Researcher: How can a small protein cover an exposed patch of aromatic and aliphatic side chains while also accommodating the charges and backbone groups around it? That is the problem at this site on a nucleotidyltransferase from Adonisia turfae.

The target sequence: MGTAQSLSNTSEKKILTHKAVAASIQENLQSIQSFDVKSLELFGSVARNEATESSDLDFLVDFNSPATFDRYMDLKFFLENLFKCPIDLVTKRSLKPALQATVLKEAIRVA

The starting minibinder: GRYVRKEEYEDYTYVEYEERDKNGRLRYKANARFDKEGEVEIPIIHYAPLSEYREIMKDFREVLKELGLVPN

Co-folded model of the target and the binder:
Amino acid sequence: MGTAQSLSNTSEKKILTHKAVAASIQENLQSIQSFDVKSLELFGSVARNEATESSDLDFLVDFNSPATFDRYMDLKFFLENLFKCPIDLVTKRSLKPALQATVLKEAIRVA
Amino acid sequence: GRYVRKEEYEDYTYVEYEERDKNGRLRYKANARFDKEGEVEIPIIHYAPLSEYREIMKDFREVLKELGLVPN
């Protein structure tokens, strides 16, 4: 693969696999559960093995109780700090019907 | 300056928070929806770089607190 480029400092977070994401979530499961998470699923390009260096991480979350502003934002910021990339965090309640089939087809449970 | 708008709809309350420069041009906008039970539907920030999101959300939270939509 002999690319001889001057590379950016972002190379460490460039291509996440769904297995790597799942492993990181499991290592931090106690913290994830502290946000009252019932389930957390990965979808989007990382779940499809189509991720690029610029890909966001897309998570579908379900909470045990109604999602408060604070709980949603705390989880989102926790995941951004854990993975050092933009996080698209979608609740099951806010998932539009037109997107449900696509998201559920590719979703991979990680917590 | 900072501008806040609260709108009541049949199924939800919408809140919008904008920062505009001295010429009135939009710098960024944050918004959120709250259903009848107070549950939030995905807070959204527009036009700001990700590095600013935490500070914008702190400011937005203060606005939501003043409106009674989040606890102290």
């Amino acid at each position: 693969m002999g690319t001889a480029q001057s590379l950016s400092n972002t190379s460490e977070k460039k291509i996440l696999t769904h297995k790597a994401v799942a492993a990181s979530i499991q290592e931090n499961l106690q913290s994830i559960q502290s946000f009252d998470v019932k389930s957390l699923e990965l979808f989007g390009s990382v779940a499809r093995n189509e991720a690029t260096e610029s890909s966001d991480l897309d998570f579908l979350v379900d909470f045990n109780s109604p999602a408060t502003f604070d709980r949603y934002m705390d989880l989102k910021f926790f995941l951004e700090n854990l993975f050092k990339c933009p996080i698209d965090l979608v609740t099951k309640r806010s998932l539009k019907p037109a997107l449900q089939a696509t998201v559920l087809k590719e979703a991979i449970r990680v917590a | 300056g900072r501008y806040v708008r609260k709108e009541e709809y049949e199924d939800y309350t919408y809140v919008e928070y904008e920062e505009r420069d001295k010429n009135g041009r939009l710098r960024y906008k944050a918004n959120a929806r709250f259903d009848k039970e107070g549950e939030v539907e995905i807070p959204i920030i527009h036009y700001a770089p990700l590095s600013e999101y935490r500070e914008i959300m702190k400011d937005f939270r203060e606005v939501l607190k003043e409106l009674g939509l989040v606890p102290n």

Modeller: The structures and all effects on binding are computed predictions, not measurements. Initially, the binder's first helix lies against target Phe69, Met73 and Phe77. Its fourth strand reaches target Val90 and Ser94, and the preceding acidic loop pairs with target Arg93.

Researcher: What does E41I do in that strand?

Modeller: It is predicted to be harmless, with no real gain. Glu41 has no steady target contact, whereas isoleucine rests against target Ser94. Binder Tyr53 gains target Phe77 while binder Leu50 loses target Pro86, so the changes may cancel. The starting design remains the running best.

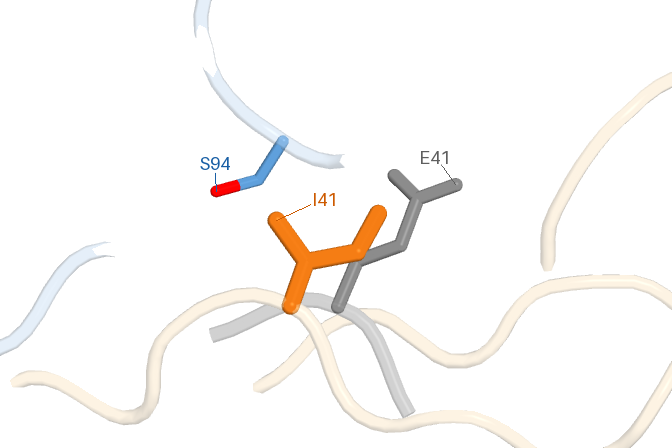
E41I beside target Ser94, with the old side chain gray, the new one orange and target residues blue. Here and below, any dashes link polar atoms that lie close in one sampled model; only those that persist from model to model count as bonds in the text.

Researcher: And R61Y, in the helix?

Modeller: That variant is a far poorer predicted binder. Arg61 lies against target Phe69 and forms a salt bridge with target Asp70. Tyrosine cannot supply that charge, a plausible cause, though the variant has no reliable placement to inspect.

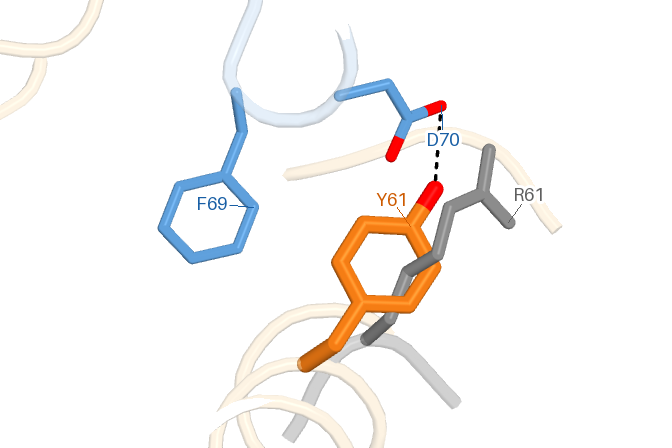
R61Y with target Phe69 and Asp70.

Researcher: What about its neighbour, with F60K?

Modeller: The mutation is predicted to be very harmful. Phe60 touches target Phe69, and with lysine the binding arrangement becomes uncertain. A charged side chain probably suits this nonpolar spot badly.

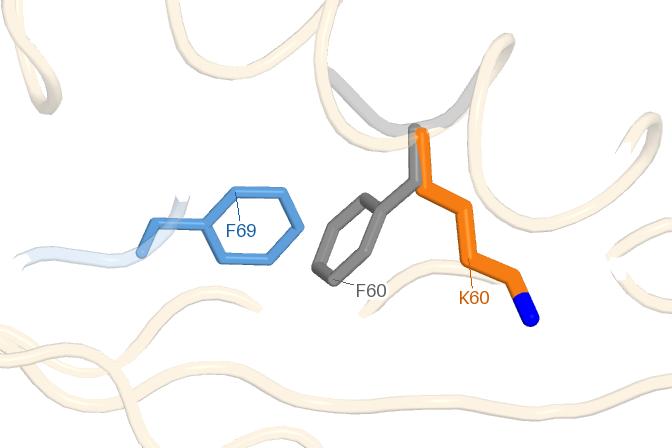
F60K with target Phe69, the variant overlaid on the earlier design's pose.

Researcher: And L64H, further along the helix?

Modeller: It gives a much poorer predicted binder, again with no dependable pose. Leu64 also helps surround target Phe69, and the more polar histidine may cover that ring less well. None of these helix mutations is kept.

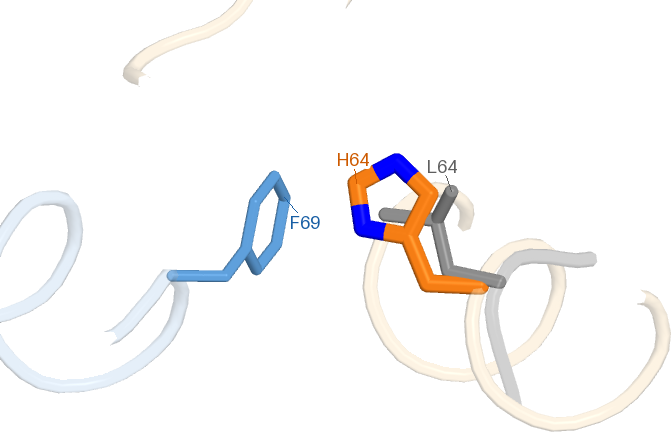
L64H with target Phe69, the variant overlaid on the earlier design's pose.

Researcher: How does P43N fare in the fourth strand?

Modeller: It is predicted to be helpful and becomes the running best. Pro43 sits against target Phe69, Tyr72 and Met73, while asparagine only grazes target Lys96. However, binder Tyr53 now reaches target Lys76 and Phe77. Replacing proline frees the backbone and restores an amide hydrogen, which may let the binder settle better.

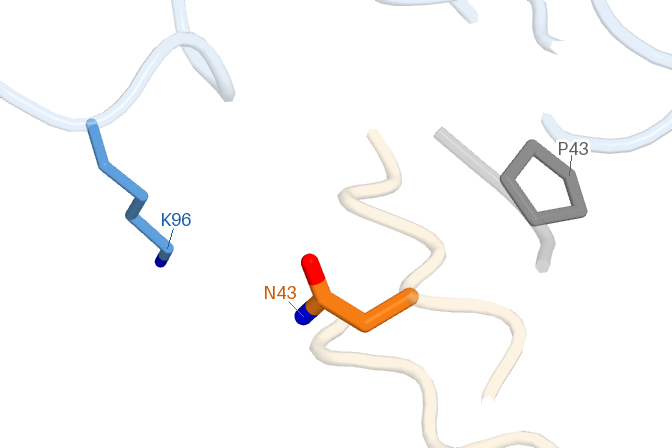
P43N with target Lys96, the old binder overlaid on the new pose.

Researcher: What comes of G38N, in the loop?

Modeller: Predicted binding is essentially unchanged, and the mutation is left out. Gly38 brushes target Ala67, Thr68 and Phe69, and asparagine brushes Ala67 and Thr68. Neither engages the target much.

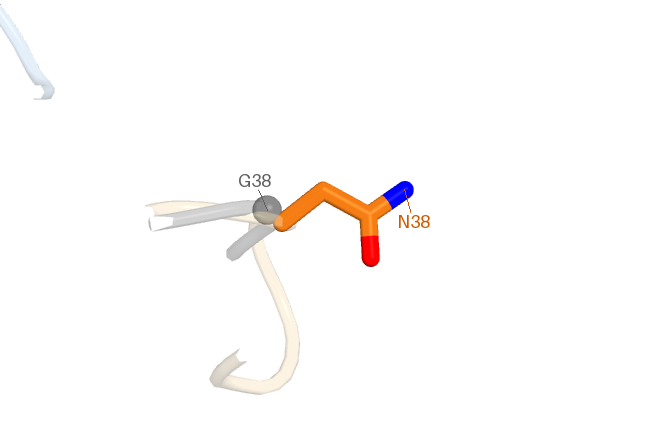
G38N, with no target residue near enough to draw.

Researcher: And E39N, next door?

Modeller: This is a better predicted binder, and the new running best. Glu39 touches target Pro66 and forms a salt bridge with target Arg93. Asparagine rests against both and exchanges the bridge for a hydrogen bond to target Ala67's backbone. Binder Arg54 also gains a hydrogen bond to target Phe77's backbone. The short neutral amide seems to fit this loop better than the carboxylate.

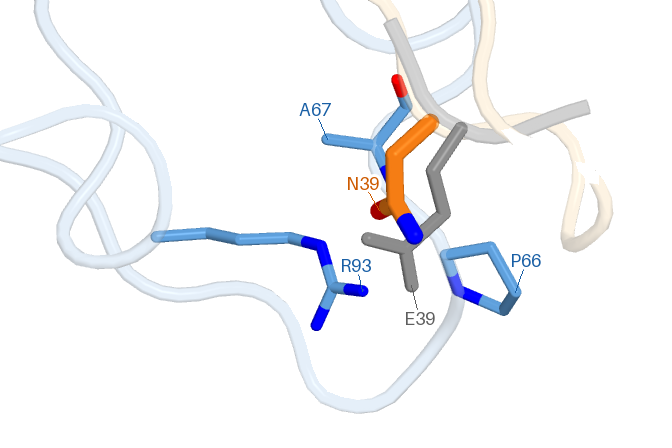
E39N with target Pro66, Ala67 and Arg93.

Researcher: What happens with L50T, in the helix?

Modeller: It is predicted to be harmful, so leucine stays. Leu50 lies against target Glu80 and Cys85, whereas threonine only skims target Pro86. It is probably too short and polar to fill that space.

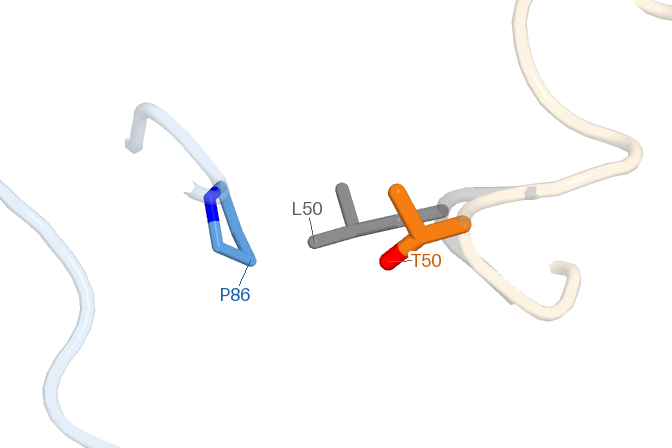
L50T with target Pro86, the old binder overlaid on the new pose.

Researcher: And E37A, back in the loop?

Modeller: The mutation is predicted to be harmless but brings no advantage, and is not kept. Glu37's salt bridge with target Arg93 gives way to a faint touch on target Pro66, and binder Arg54 loses its hydrogen bond. Both interactions appear dispensable here.

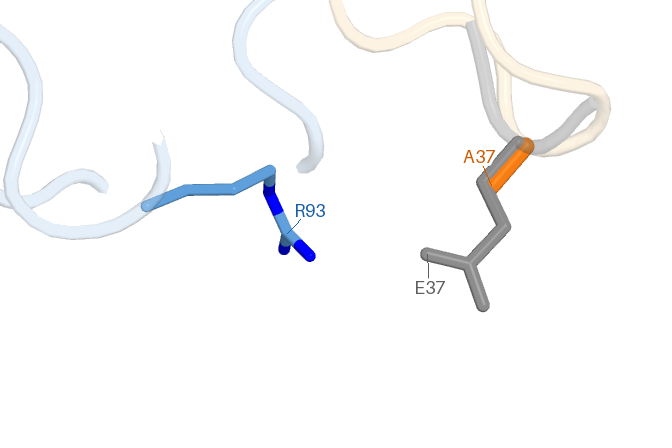
E37A with target Arg93.

Researcher: How about M57L, midway along the helix?

Modeller: The result is a far poorer predicted binder. Met57 spans target Met73 and Phe77, but leucine reaches only Met73. The binder shifts, and despite new packing on target Lys76 and Lys84, its Asn39 and Arg54 lose their hydrogen bonds. Methionine's flexible, unbranched chain probably fits where leucine's fork cannot, and it stays.

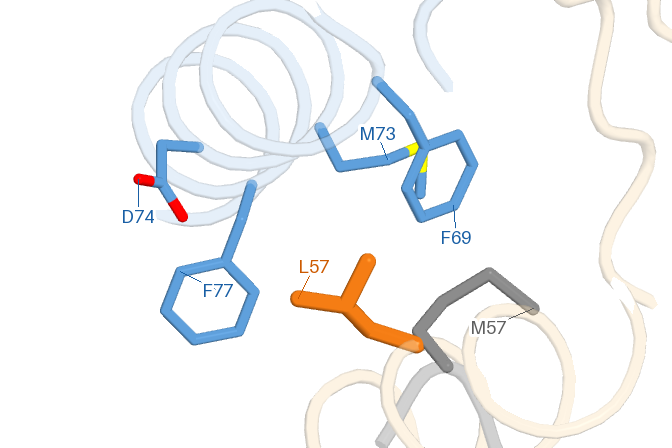
M57L with target Phe69, Met73, Asp74 and Phe77.

Researcher: What does E41I do now, with Asn39 and Asn43 present?

Modeller: Here it is predicted to be very helpful, giving a new running best. Both glutamate and isoleucine touch target Ser94, but Ile41 adds a backbone-to-backbone hydrogen bond with target Thr91. The pose shifts: binder Asp11 pairs with target Lys96, binder Val40 meets target Tyr72, and binder Asn39 leaves target Pro66 and Arg93 to rest on Ala67. Isoleucine favors strand geometry, which may help the backbones align. Since it made no difference earlier, the benefit apparently depends on one or both asparagines.

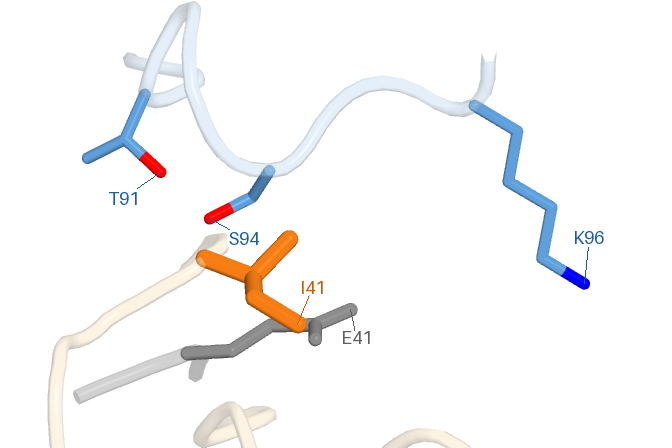
E41I with target Thr91, Ser94 and Lys96.

Researcher: And N39E, restoring the original loop residue?

Modeller: That makes a poorer predicted binder, so asparagine remains. Glutamate touches target Pro66, Ala67 and Arg93 and regains the Arg93 salt bridge, but gives up the hydrogen bond to Ala67. In both settings, that backbone bond seems the more valuable.

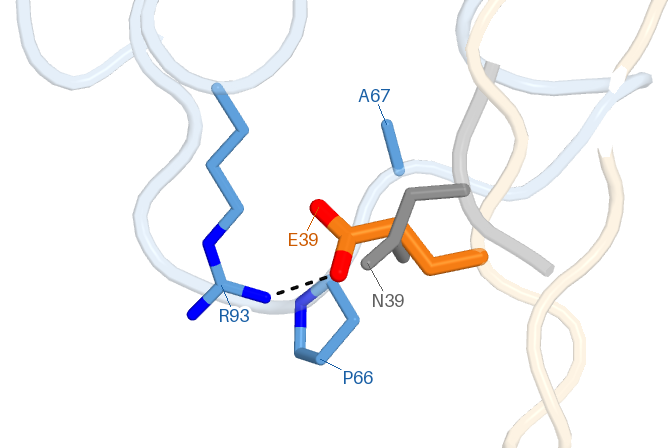
N39E with target Pro66, Ala67 and Arg93.

Researcher: What about D59E, in the helix?

Modeller: It is predicted to be strongly harmful and is dropped. Neither acid holds a steady target contact, and binder Asn39 merely gains a touch on target Pro66. The contacts do not explain the loss.

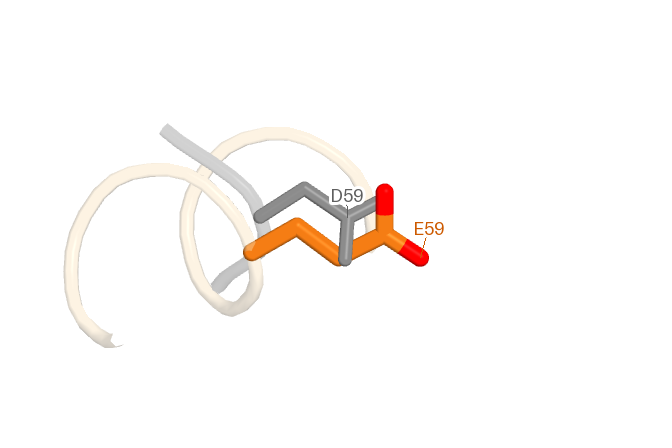
D59E, with no target residue near enough to draw.

Researcher: How does G38L fare in the loop?

Modeller: The variant is a much poorer predicted binder, so glycine stays. Gly38 grazes target Ala67, while leucine grazes target Arg93 and Ser94 in a shifted pose. Binder Asp35 replaces Asp11 at target Lys96, binder Phe34 leaves target Phe69, and binder Asn39 loses its hydrogen bond. Asparagine was tolerated in an earlier design, so this turn may dislike a bulky hydrophobic residue without strictly needing glycine.

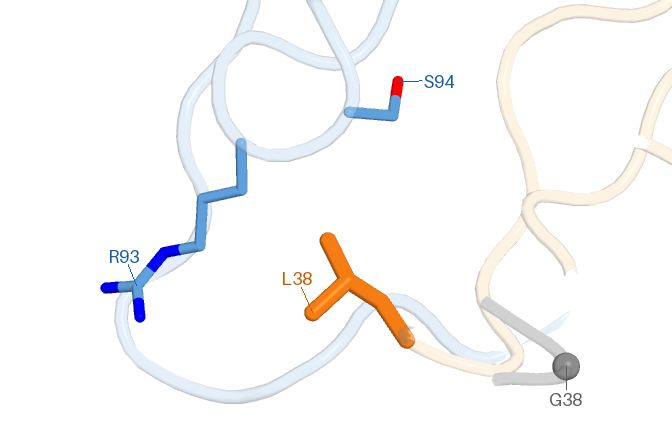
G38L with target Arg93 and Ser94, the old binder overlaid on the new pose.

Researcher: And E19Y, in the second strand?

Modeller: This mutation is predicted to be very harmful and is not retained. Neither residue steadily touches the target, yet the binder moves, losing its Asp11 salt bridge and Val40's contact with target Tyr72. Any effect is presumably indirect, perhaps through the binder's own fold.

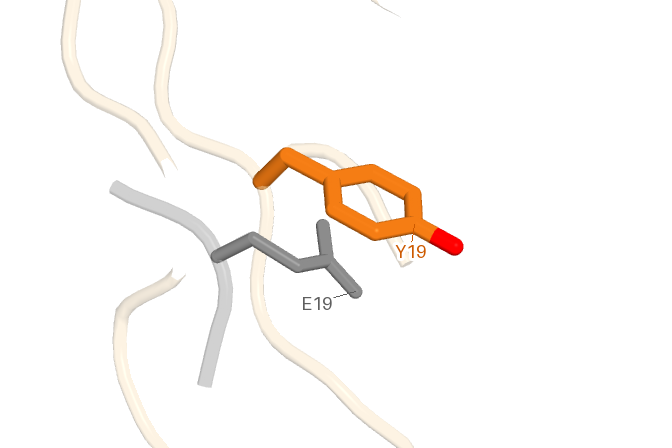
E19Y, with no target residue near enough to draw.

Researcher: What does I41V do in the fourth strand?

Modeller: It yields a far poorer predicted binder. Valine still touches target Ser94, but the pose shifts, binder residues 40 and 41 lose their hydrogen bonds to target Thr91, and the Asp11 salt bridge goes. Valine also favors strands, so that preference cannot be enough. Isoleucine's extra carbon may help seat the strand.

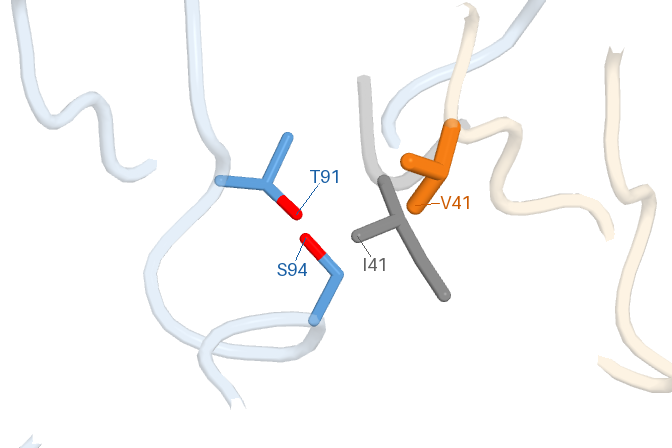
I41V with target Thr91 and Ser94.

Researcher: Which design is best overall?

Modeller: The one carrying P43N, E39N and E41I. It is a far better predicted binder than the start, with a confidently modelled interface.

Its sequence: GRYVRKEEYEDYTYVEYEERDKNGRLRYKANARFDKEGNVIINIIHYAPLSEYREIMKDFREVLKELGLVPN

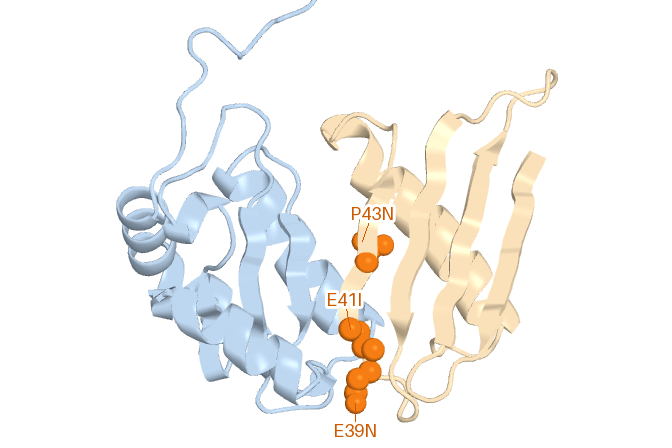
The final complex, with the target pale blue, the binder pale orange and the mutated side chains as orange spheres.

Researcher: What does this target want from a binder?

Modeller: The predictions favor nonpolar cover for target Phe69, supplied by binder Phe34, Val40, Met57, Leu64 and Val70, with Arg61 also pairing with target Asp70. They favor flexible methionine at 57 across target Met73 and Phe77, leucine at 50, and keeping Phe60, although it makes no steady contact in the final pose.

Along the loop and strand, they favor backbone recognition: Asn39 and Val40 bonding to target Ala67, and Val40 and Ile41 to target Thr91. Asparagine is preferred to proline at 43, where it ends up hydrogen bonding with target Tyr72 and Lys76.

They disfavor charged or polar replacements at 60 and 64, tyrosine at 61, shorter side chains at 41 and 50, leucine at 38 or 57, and trading Asn39 for a salt bridge to target Arg93. Binder Glu19 and Asp59 are also best retained, even though neither steadily touches the target.